Tuning a helical minibinder against a Salmonella DUF4222 protein

The target is a DUF4222 domain-containing protein from Salmonella enterica, or possibly one domain of it: MFSLVQRGQLYADDNGWPVTVYDCSVCRVVCRREDGRLRSVPIREFSHRFERLEHQEYRQIKAEMEQEKHLKTLRALRGSEYEKQSRGFA

The starting design is a 94-residue minibinder: SEVERVVRLLDELENALKREYDRSGTRNALMATVFARHMRRKLARARSREDKRRLLRHILRVARRWRKEFAGDPEVVRVIDRIIRLVERILRAN

Computed backbone of the complex, before any changes:
Amino acid sequence: MFSLVQRGQLYADDNGWPVTVYDCSVCRVVCRREDGRLRSVPIREFSHRFERLEHQEYRQIKAEMEQEKHLKTLRALRGSEYEKQSRGFA
Amino acid sequence: SEVERVVRLLDELENALKREYDRSGTRNALMATVFARHMRRKLARARSREDKRRLLRHILRVARRWRKEFAGDPEVVRVIDRIIRLVERILRAN
């Protein structure tokens, strides 16, 4: 017997997409997809087909990727600002 | 070992997916990156043959799906194809 399925836990579904446990009962797990849709899965299928994801790692990766995207935007802005300053003082 | 090769390919896939996210900004690329890293870690830590095979079967199902999802990205597709071929070989072996 593995750890109990609990509300709020993050799993990868059978297609590899993240879902959050919205509710669970003795026989079914209701998962919330990223688009907000709910999916009800029998608990035996859930335990065999879904893989527990570490919530902390998901948040860390998301934060890293968003930060990198933000930094790329800032570098592009600084480049444009630097080019304007150079042209303006000619 | 061949399982170690899958672990290395999942690291390559993670990096390819990060670059795909840089271009597309899609939620699917972000989510796929998370999956690749988590499954790499789980596979690397797996102790039993049965746990390894369960993880490999999940990886194979997802990789086949993602080949279609990321068809527009040759780098991602190349890594996915290498993963599919290797995992299929491992699972056939016994």

The site combines a target strand and loop, from Ala12 to Pro18, with a stretch around Glu51 and a long helix bearing Ile61 and Met65 among charged residues. The binder meets it mainly with helices 2 and 3. All structures and binding effects here are a prediction model's presumably sensible guesses, not measurements. Each trial mutates the current lead, the best binder so far, and is compared with it.

Trial 1 makes Met31Gly/Arg37Trp/Leu55Arg. On helix 2, Met31 rests against the target's Trp17, Pro18 and Glu34, while Arg37 touches Ile61 and pairs with Glu64. Leu55, on helix 3, grazes target Glu51. Computed binding goes down, and the binder cannot be placed reliably. Glycine probably strips away useful packing, though the mutations' effects cannot be separated.

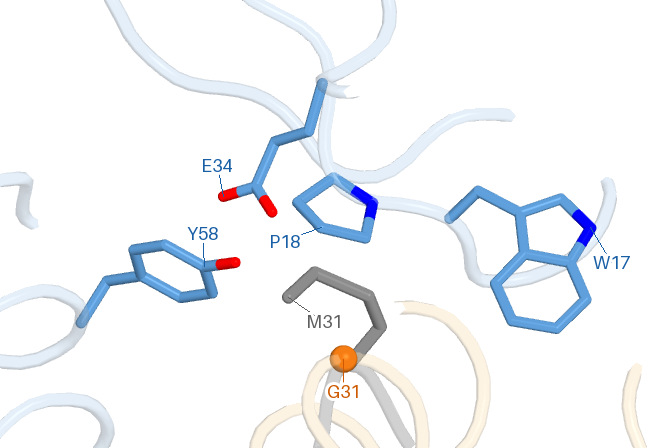
Met31Gly near target Trp17, Pro18 and Glu34, with the old side chain gray, the new residue orange and the target's residues blue. Dashes in these pictures mark polar contacts in a single prediction; some don't hold up in repeat predictions, and the text doesn't count them.

Trial 2 takes Arg37Trp alone, replacing the partner of target Ile61 and Glu64. Computed binding goes up, making this the current lead. The tryptophan lies against target Glu57 and Ile61, where its broad ring may, in this pose, more than repay the lost salt bridge.

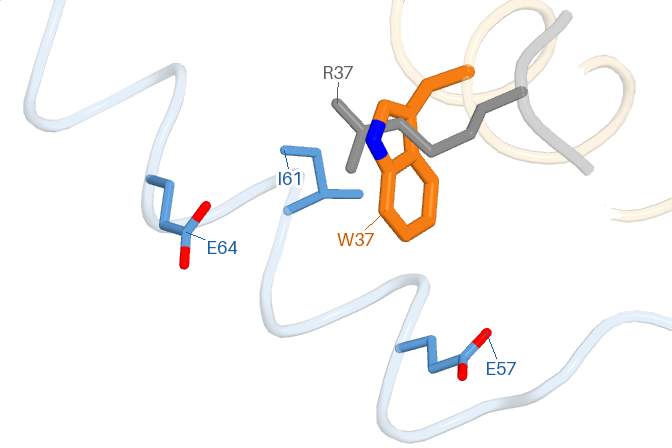
Arg37Trp beside target Glu57, Ile61 and Glu64.

Trial 3 combines Asp22Arg/Trp37Arg/His38Arg. Asp22, on helix 1, pairs with target Lys72, Trp37 covers Glu57 and Ile61, and His38 touches Leu53 and hydrogen-bonds to the Glu54 backbone. Computed binding goes down sharply, leaving no trustworthy pose. Added positive charge, especially opposite target Lys72, is a plausible cause.

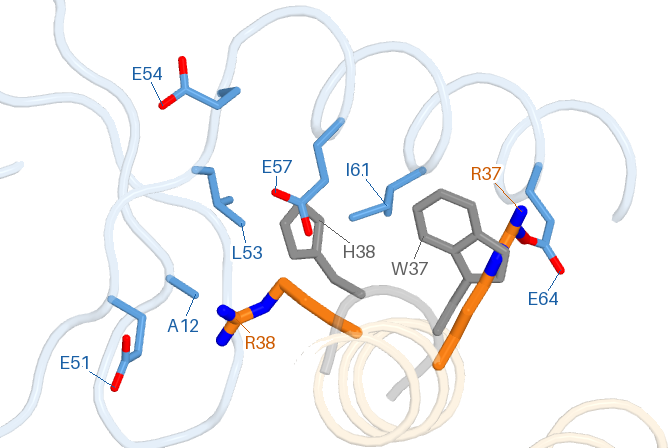
His38Arg and Trp37Arg with target Leu53, Glu57, Ile61 and Glu64.

Trial 4 is Phe35Met, where the helix 2 ring contacts target Ala12 and Gly16. Computed binding goes up, and the mutation is kept. Methionine still touches target Ala12 and now reaches Pro18, Leu53 and Tyr58, suggesting that a flexible nonpolar chain fits this patch better than a rigid ring. The binder's Arg61 also gains a hydrogen bond to the backbone of target Arg49.

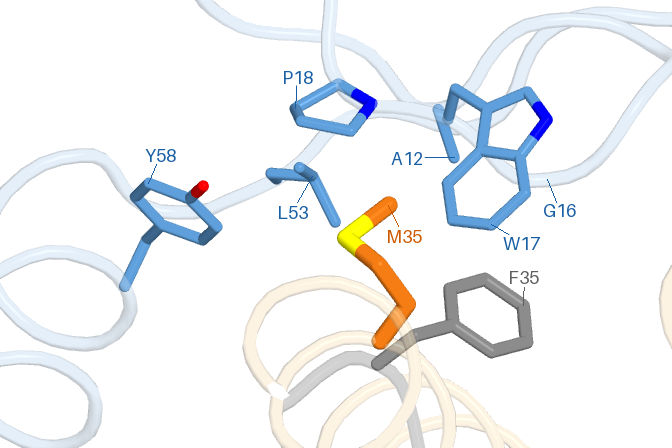
Phe35Met among target Ala12, Pro18, Leu53 and Tyr58.

Trial 5 tests Arg61Phe on helix 3. Besides making that hydrogen bond, the arginine lies against target Arg49, close to its like charge. Computed binding goes down. Phenylalanine only brushes target Asp14 and Arg49, so in this setting it seems to surrender a bond for little packing.

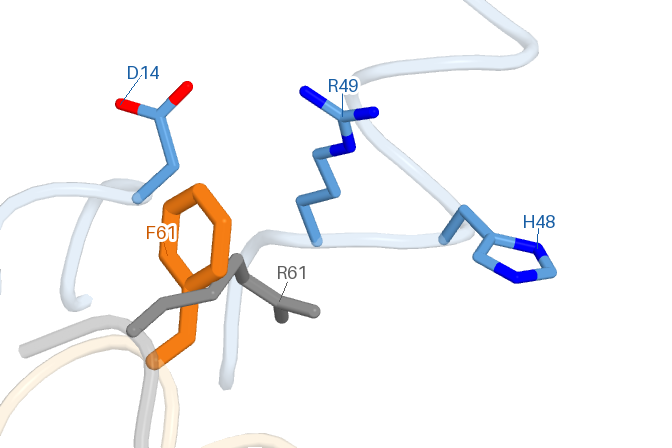
Arg61Phe near target Asp14, His48 and Arg49.

Trial 6 brings Gly25Asp/Met35Ser/Arg54Asn. Gly25, in a loop, skims target Lys69, Met35 fills its nonpolar patch, and Arg54, on helix 3, pairs with target Glu51. Computed binding goes down a long way. Asp25 touches target Lys69, Ser35 hydrogen-bonds to the Gly16 backbone, and Asn54 has no lasting partner. Lost methionine packing and the missing salt bridge may both contribute.

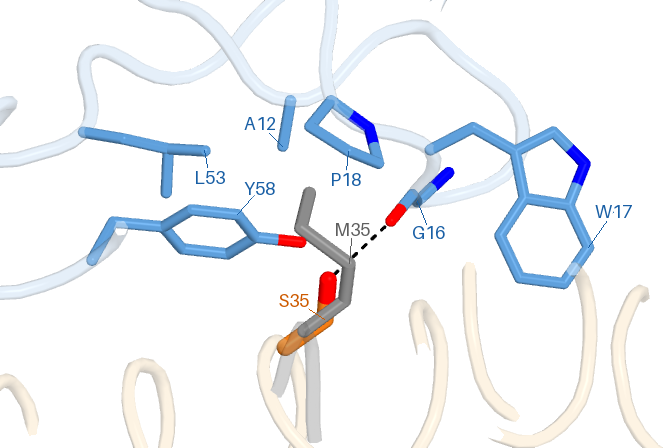
Met35Ser with target Gly16, Pro18, Leu53 and Tyr58.

Trial 7 makes Trp37Arg/Arg61Phe/Arg65Ser. Trp37 sits on target Glu57 and Ile61, Arg61 bonds to the Arg49 backbone, and Arg65, on helix 3, touches and hydrogen-bonds to Asn15. Computed binding goes up sharply, and all three mutations enter the current lead.

The pose shifts. Arg37 forms salt bridges with target Glu64 and Glu68, Phe61 settles against Asp14, His48 and Arg49, and Ser65 keeps the Asn15 contacts. The binder's Asp22 trades target Lys72 for Arg75. Arg37 and Phe61 each fare worse in the earlier single comparisons, so context appears to matter. Perhaps the shorter serine permits a seating that suits both, but no mutation can take the credit alone.

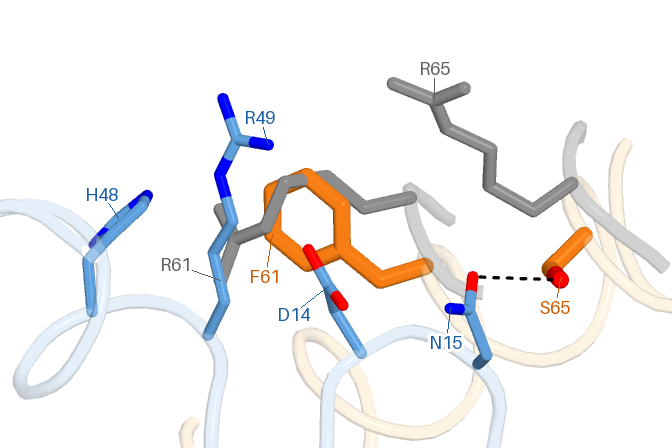
Arg61Phe and Arg65Ser with target Asp14, Asn15, His48 and Arg49.

Trial 8 is Lys18Gln, at a helix 1 residue that just reaches target Glu68 and Arg75. Computed binding is about unchanged, so the lysine stays. Glutamine hydrogen-bonds to Glu68 and touches Arg75, but such peripheral contacts may be worth little more than contacts with water.

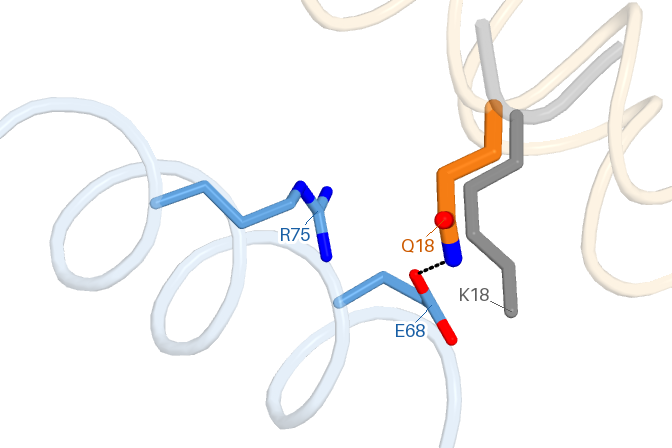
Lys18Gln beside target Glu68 and Arg75.

Trial 9 combines Arg27Pro/His38Phe/Phe61Arg. Arg27, early in helix 2, pairs with target Glu34 near the positive Lys62. His38 contacts target Leu53, Glu57 and Ile61, and Phe61 contacts Asp14, His48 and Arg49. Computed binding goes down. Pro27 has no stable partner, Phe38 keeps the histidine's neighbours, and Arg61 bonds to the target's His48 backbone. The binder's Arg57 and His58 lose their bonds to the target backbone, which may add to the cost of the lost salt bridge and ring packing.

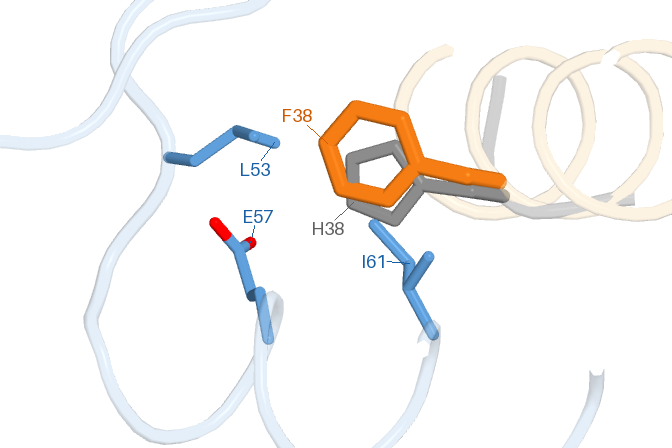
His38Phe with target Leu53, Glu57 and Ile61.

Trial 10 tests Met35Gln, where methionine now lies against target Pro18 and Ile61. Computed binding goes down steeply. Glutamine holds no steady contact, and the binder's Asn28 and Ala32 come away from target Trp17. Since the two side chains are similar in size, polarity is the likely problem: an amide is costly to bury without hydrogen-bond partners.

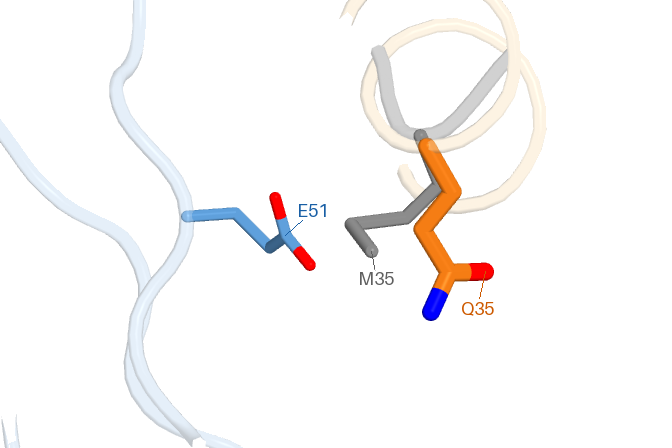
Met35Gln with target Glu51, the old binder laid onto the new pose.

Trial 11, Arg54Lys, alters a salt-bridge partner of target Glu51. Computed binding holds roughly level, and Arg54 remains. Lysine only grazes target Ser47 and Glu51, suggesting that this bridge is dispensable, at least while the positive charge is kept.

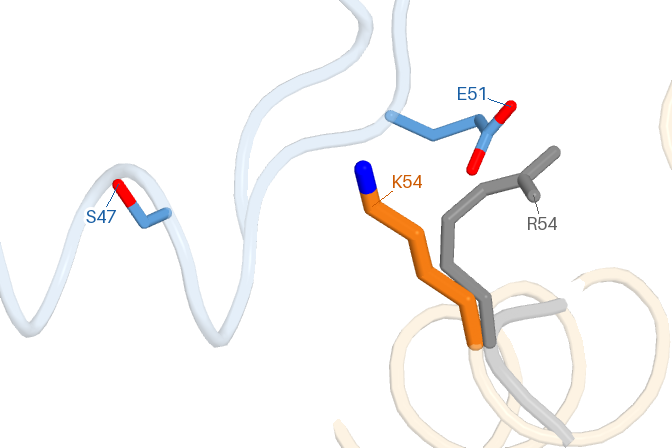
Arg54Lys near target Ser47 and Glu51.

Trial 12 makes Leu30Phe on helix 2, where leucine nestles against target Met65, Glu68 and Lys69. Computed binding goes down. The ring has the same neighbours, but the binder's Asp22 loses its salt bridge to target Arg75. The extra bulk may nudge the helices out of alignment.

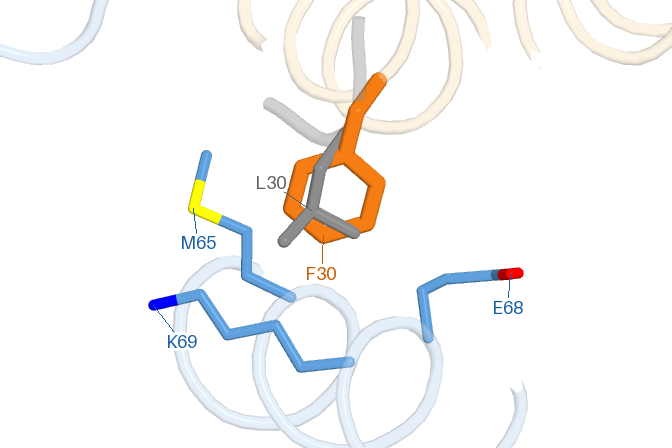
Leu30Phe against target Met65, Glu68 and Lys69.

Trial 13 is Asp51Glu, at a binder helix 3 position with no lasting target contact. Computed binding hardly moves, and the mutation is left behind. The glutamate finds no partner either, which probably explains the indifference.

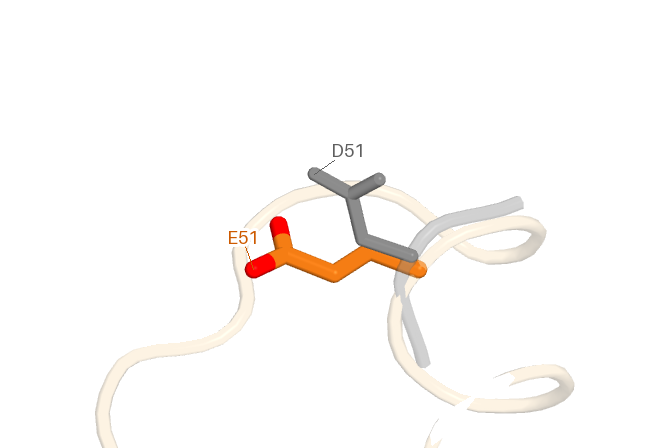
Asp51Glu on the binder, with no target residue close enough to draw.

Trial 14 tests His38Trp, replacing the ring that meets target Leu53, Glu57 and Ile61. Computed binding stays about the same, so histidine is retained. Tryptophan keeps those contacts and adds target Ala12 and Glu51. The contacts do not explain why the wider reach brings no gain.

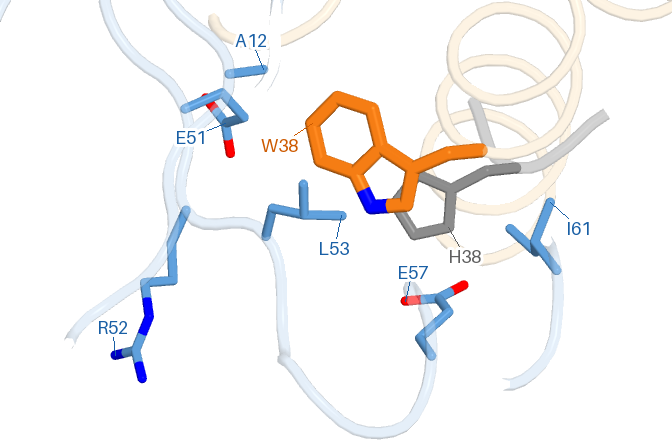
His38Trp among target Ala12, Glu51, Leu53, Glu57 and Ile61.

Trial 15, Tyr21Phe, removes the hydroxyl from a helix 1 ring lying on target Lys69 and Lys72. Computed binding is essentially flat, and the current lead stands. Phenylalanine touches the same lysines, so the hydroxyl seems unnecessary.

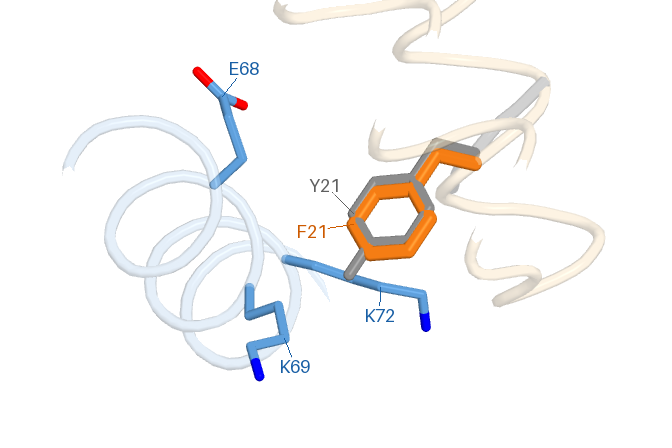
Tyr21Phe beside target Glu68, Lys69 and Lys72.

Trial 16 enlarges that same tyrosine over the target lysines with Tyr21Trp. Computed binding again shows little change, and Tyr21 stays. Tryptophan preserves the packing, while the backbone of binder Asp22 gains a hydrogen bond to target Lys72. Any of these rings apparently offers enough surface for the lysines' carbon chains.

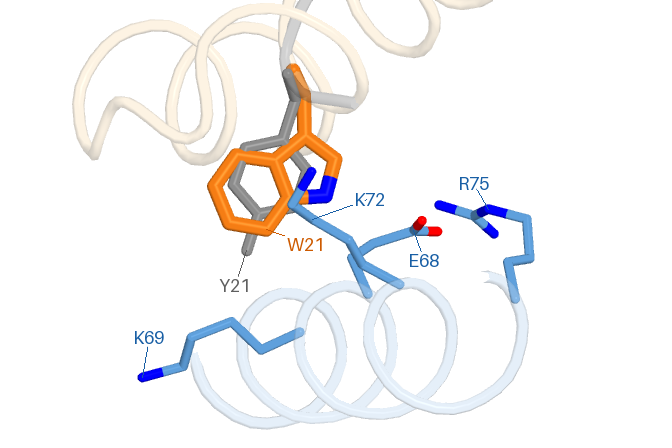
Tyr21Trp with target Lys69, Lys72 and Arg75.

Trial 17 brings His38Asn/Arg54Pro/Arg57Met. His38 rests on target Leu53, Glu57 and Ile61, Arg54 pairs with Glu51, and Arg57 touches His48 and bonds to its backbone. Computed binding goes down heavily, and the binder sits differently. Asn38 hydrogen-bonds to target Glu51 and the Arg52 backbone, while Pro54 and Met57 make no stable contact. Proline may distort helix 3, though the lost ring and arginine contacts could matter as much.

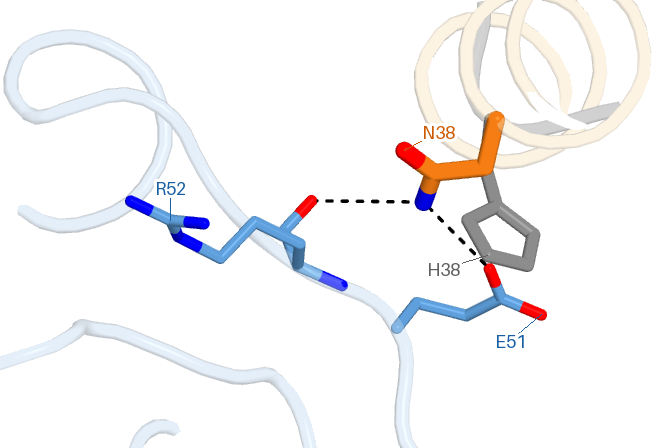
His38Asn with target Glu51 and Arg52, the old binder laid onto the new pose.

Trial 18 is His58Phe on helix 3, where histidine touches target Ala12 and Glu51 and bonds to the Arg49 backbone. Computed binding remains much the same, and the mutation is not kept. Phenylalanine contacts target Ala12, Phe50 and Glu51, perhaps offsetting the lost hydrogen bond with packing.

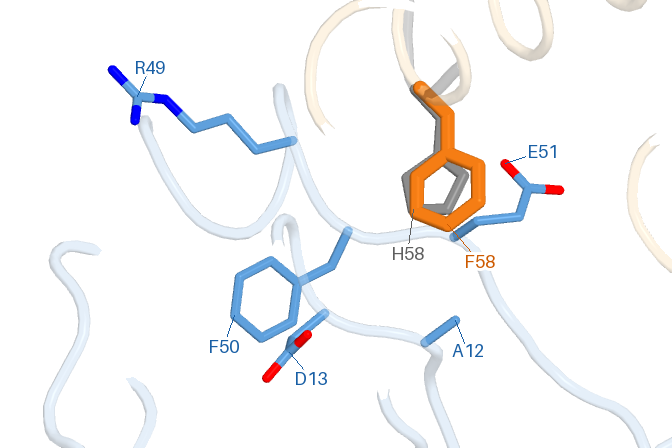
His58Phe near target Ala12, Arg49, Phe50 and Glu51.

The best design comes from trial 7. It differs from the start by Phe35Met/Arg61Phe/Arg65Ser, and its predicted binding is far better, with a confidently modelled interface.

Its sequence is: SEVERVVRLLDELENALKREYDRSGTRNALMATVMARHMRRKLARARSREDKRRLLRHILFVARSWRKEFAGDPEVVRVIDRIIRLVERILRAN

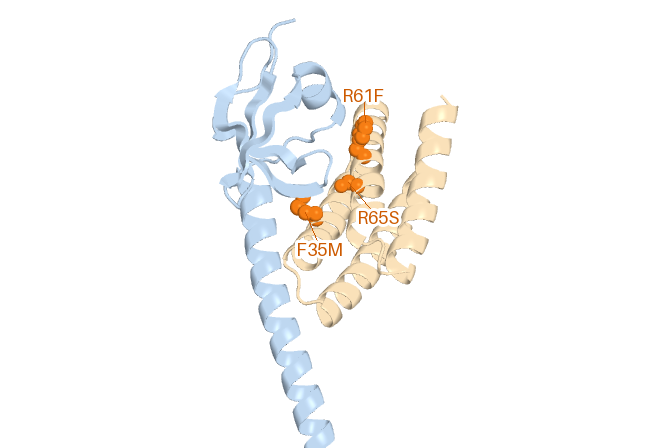
The final complex, with the target pale blue, the binder pale orange and the side chains that differ from the start as orange spheres.

The predictions favor a nonpolar core on binder helix 2, where Leu30, Met31, Val34 and Met35 cover the target's Trp17, Pro18, Ile61 and Met65. Position 35 does best with flexible, nonpolar methionine, and position 30 prefers leucine to a bulkier ring. Around this core, binder Arg27, Arg37, Arg41 and Lys42 meet target glutamates, and Asp22 meets a target positive charge. On helix 3, Phe61 and Ser65 are favored against the target loops as a set with Arg37, while positions 21, 38 and 58 each accept more than one aromatic side chain.

The clearest thing to avoid is a polar residue at binder position 35. More tentatively, since these changes come in groups, the predictions disfavor glycine at 31, prolines in the contact helices, and arginines at 22, 38 or 55.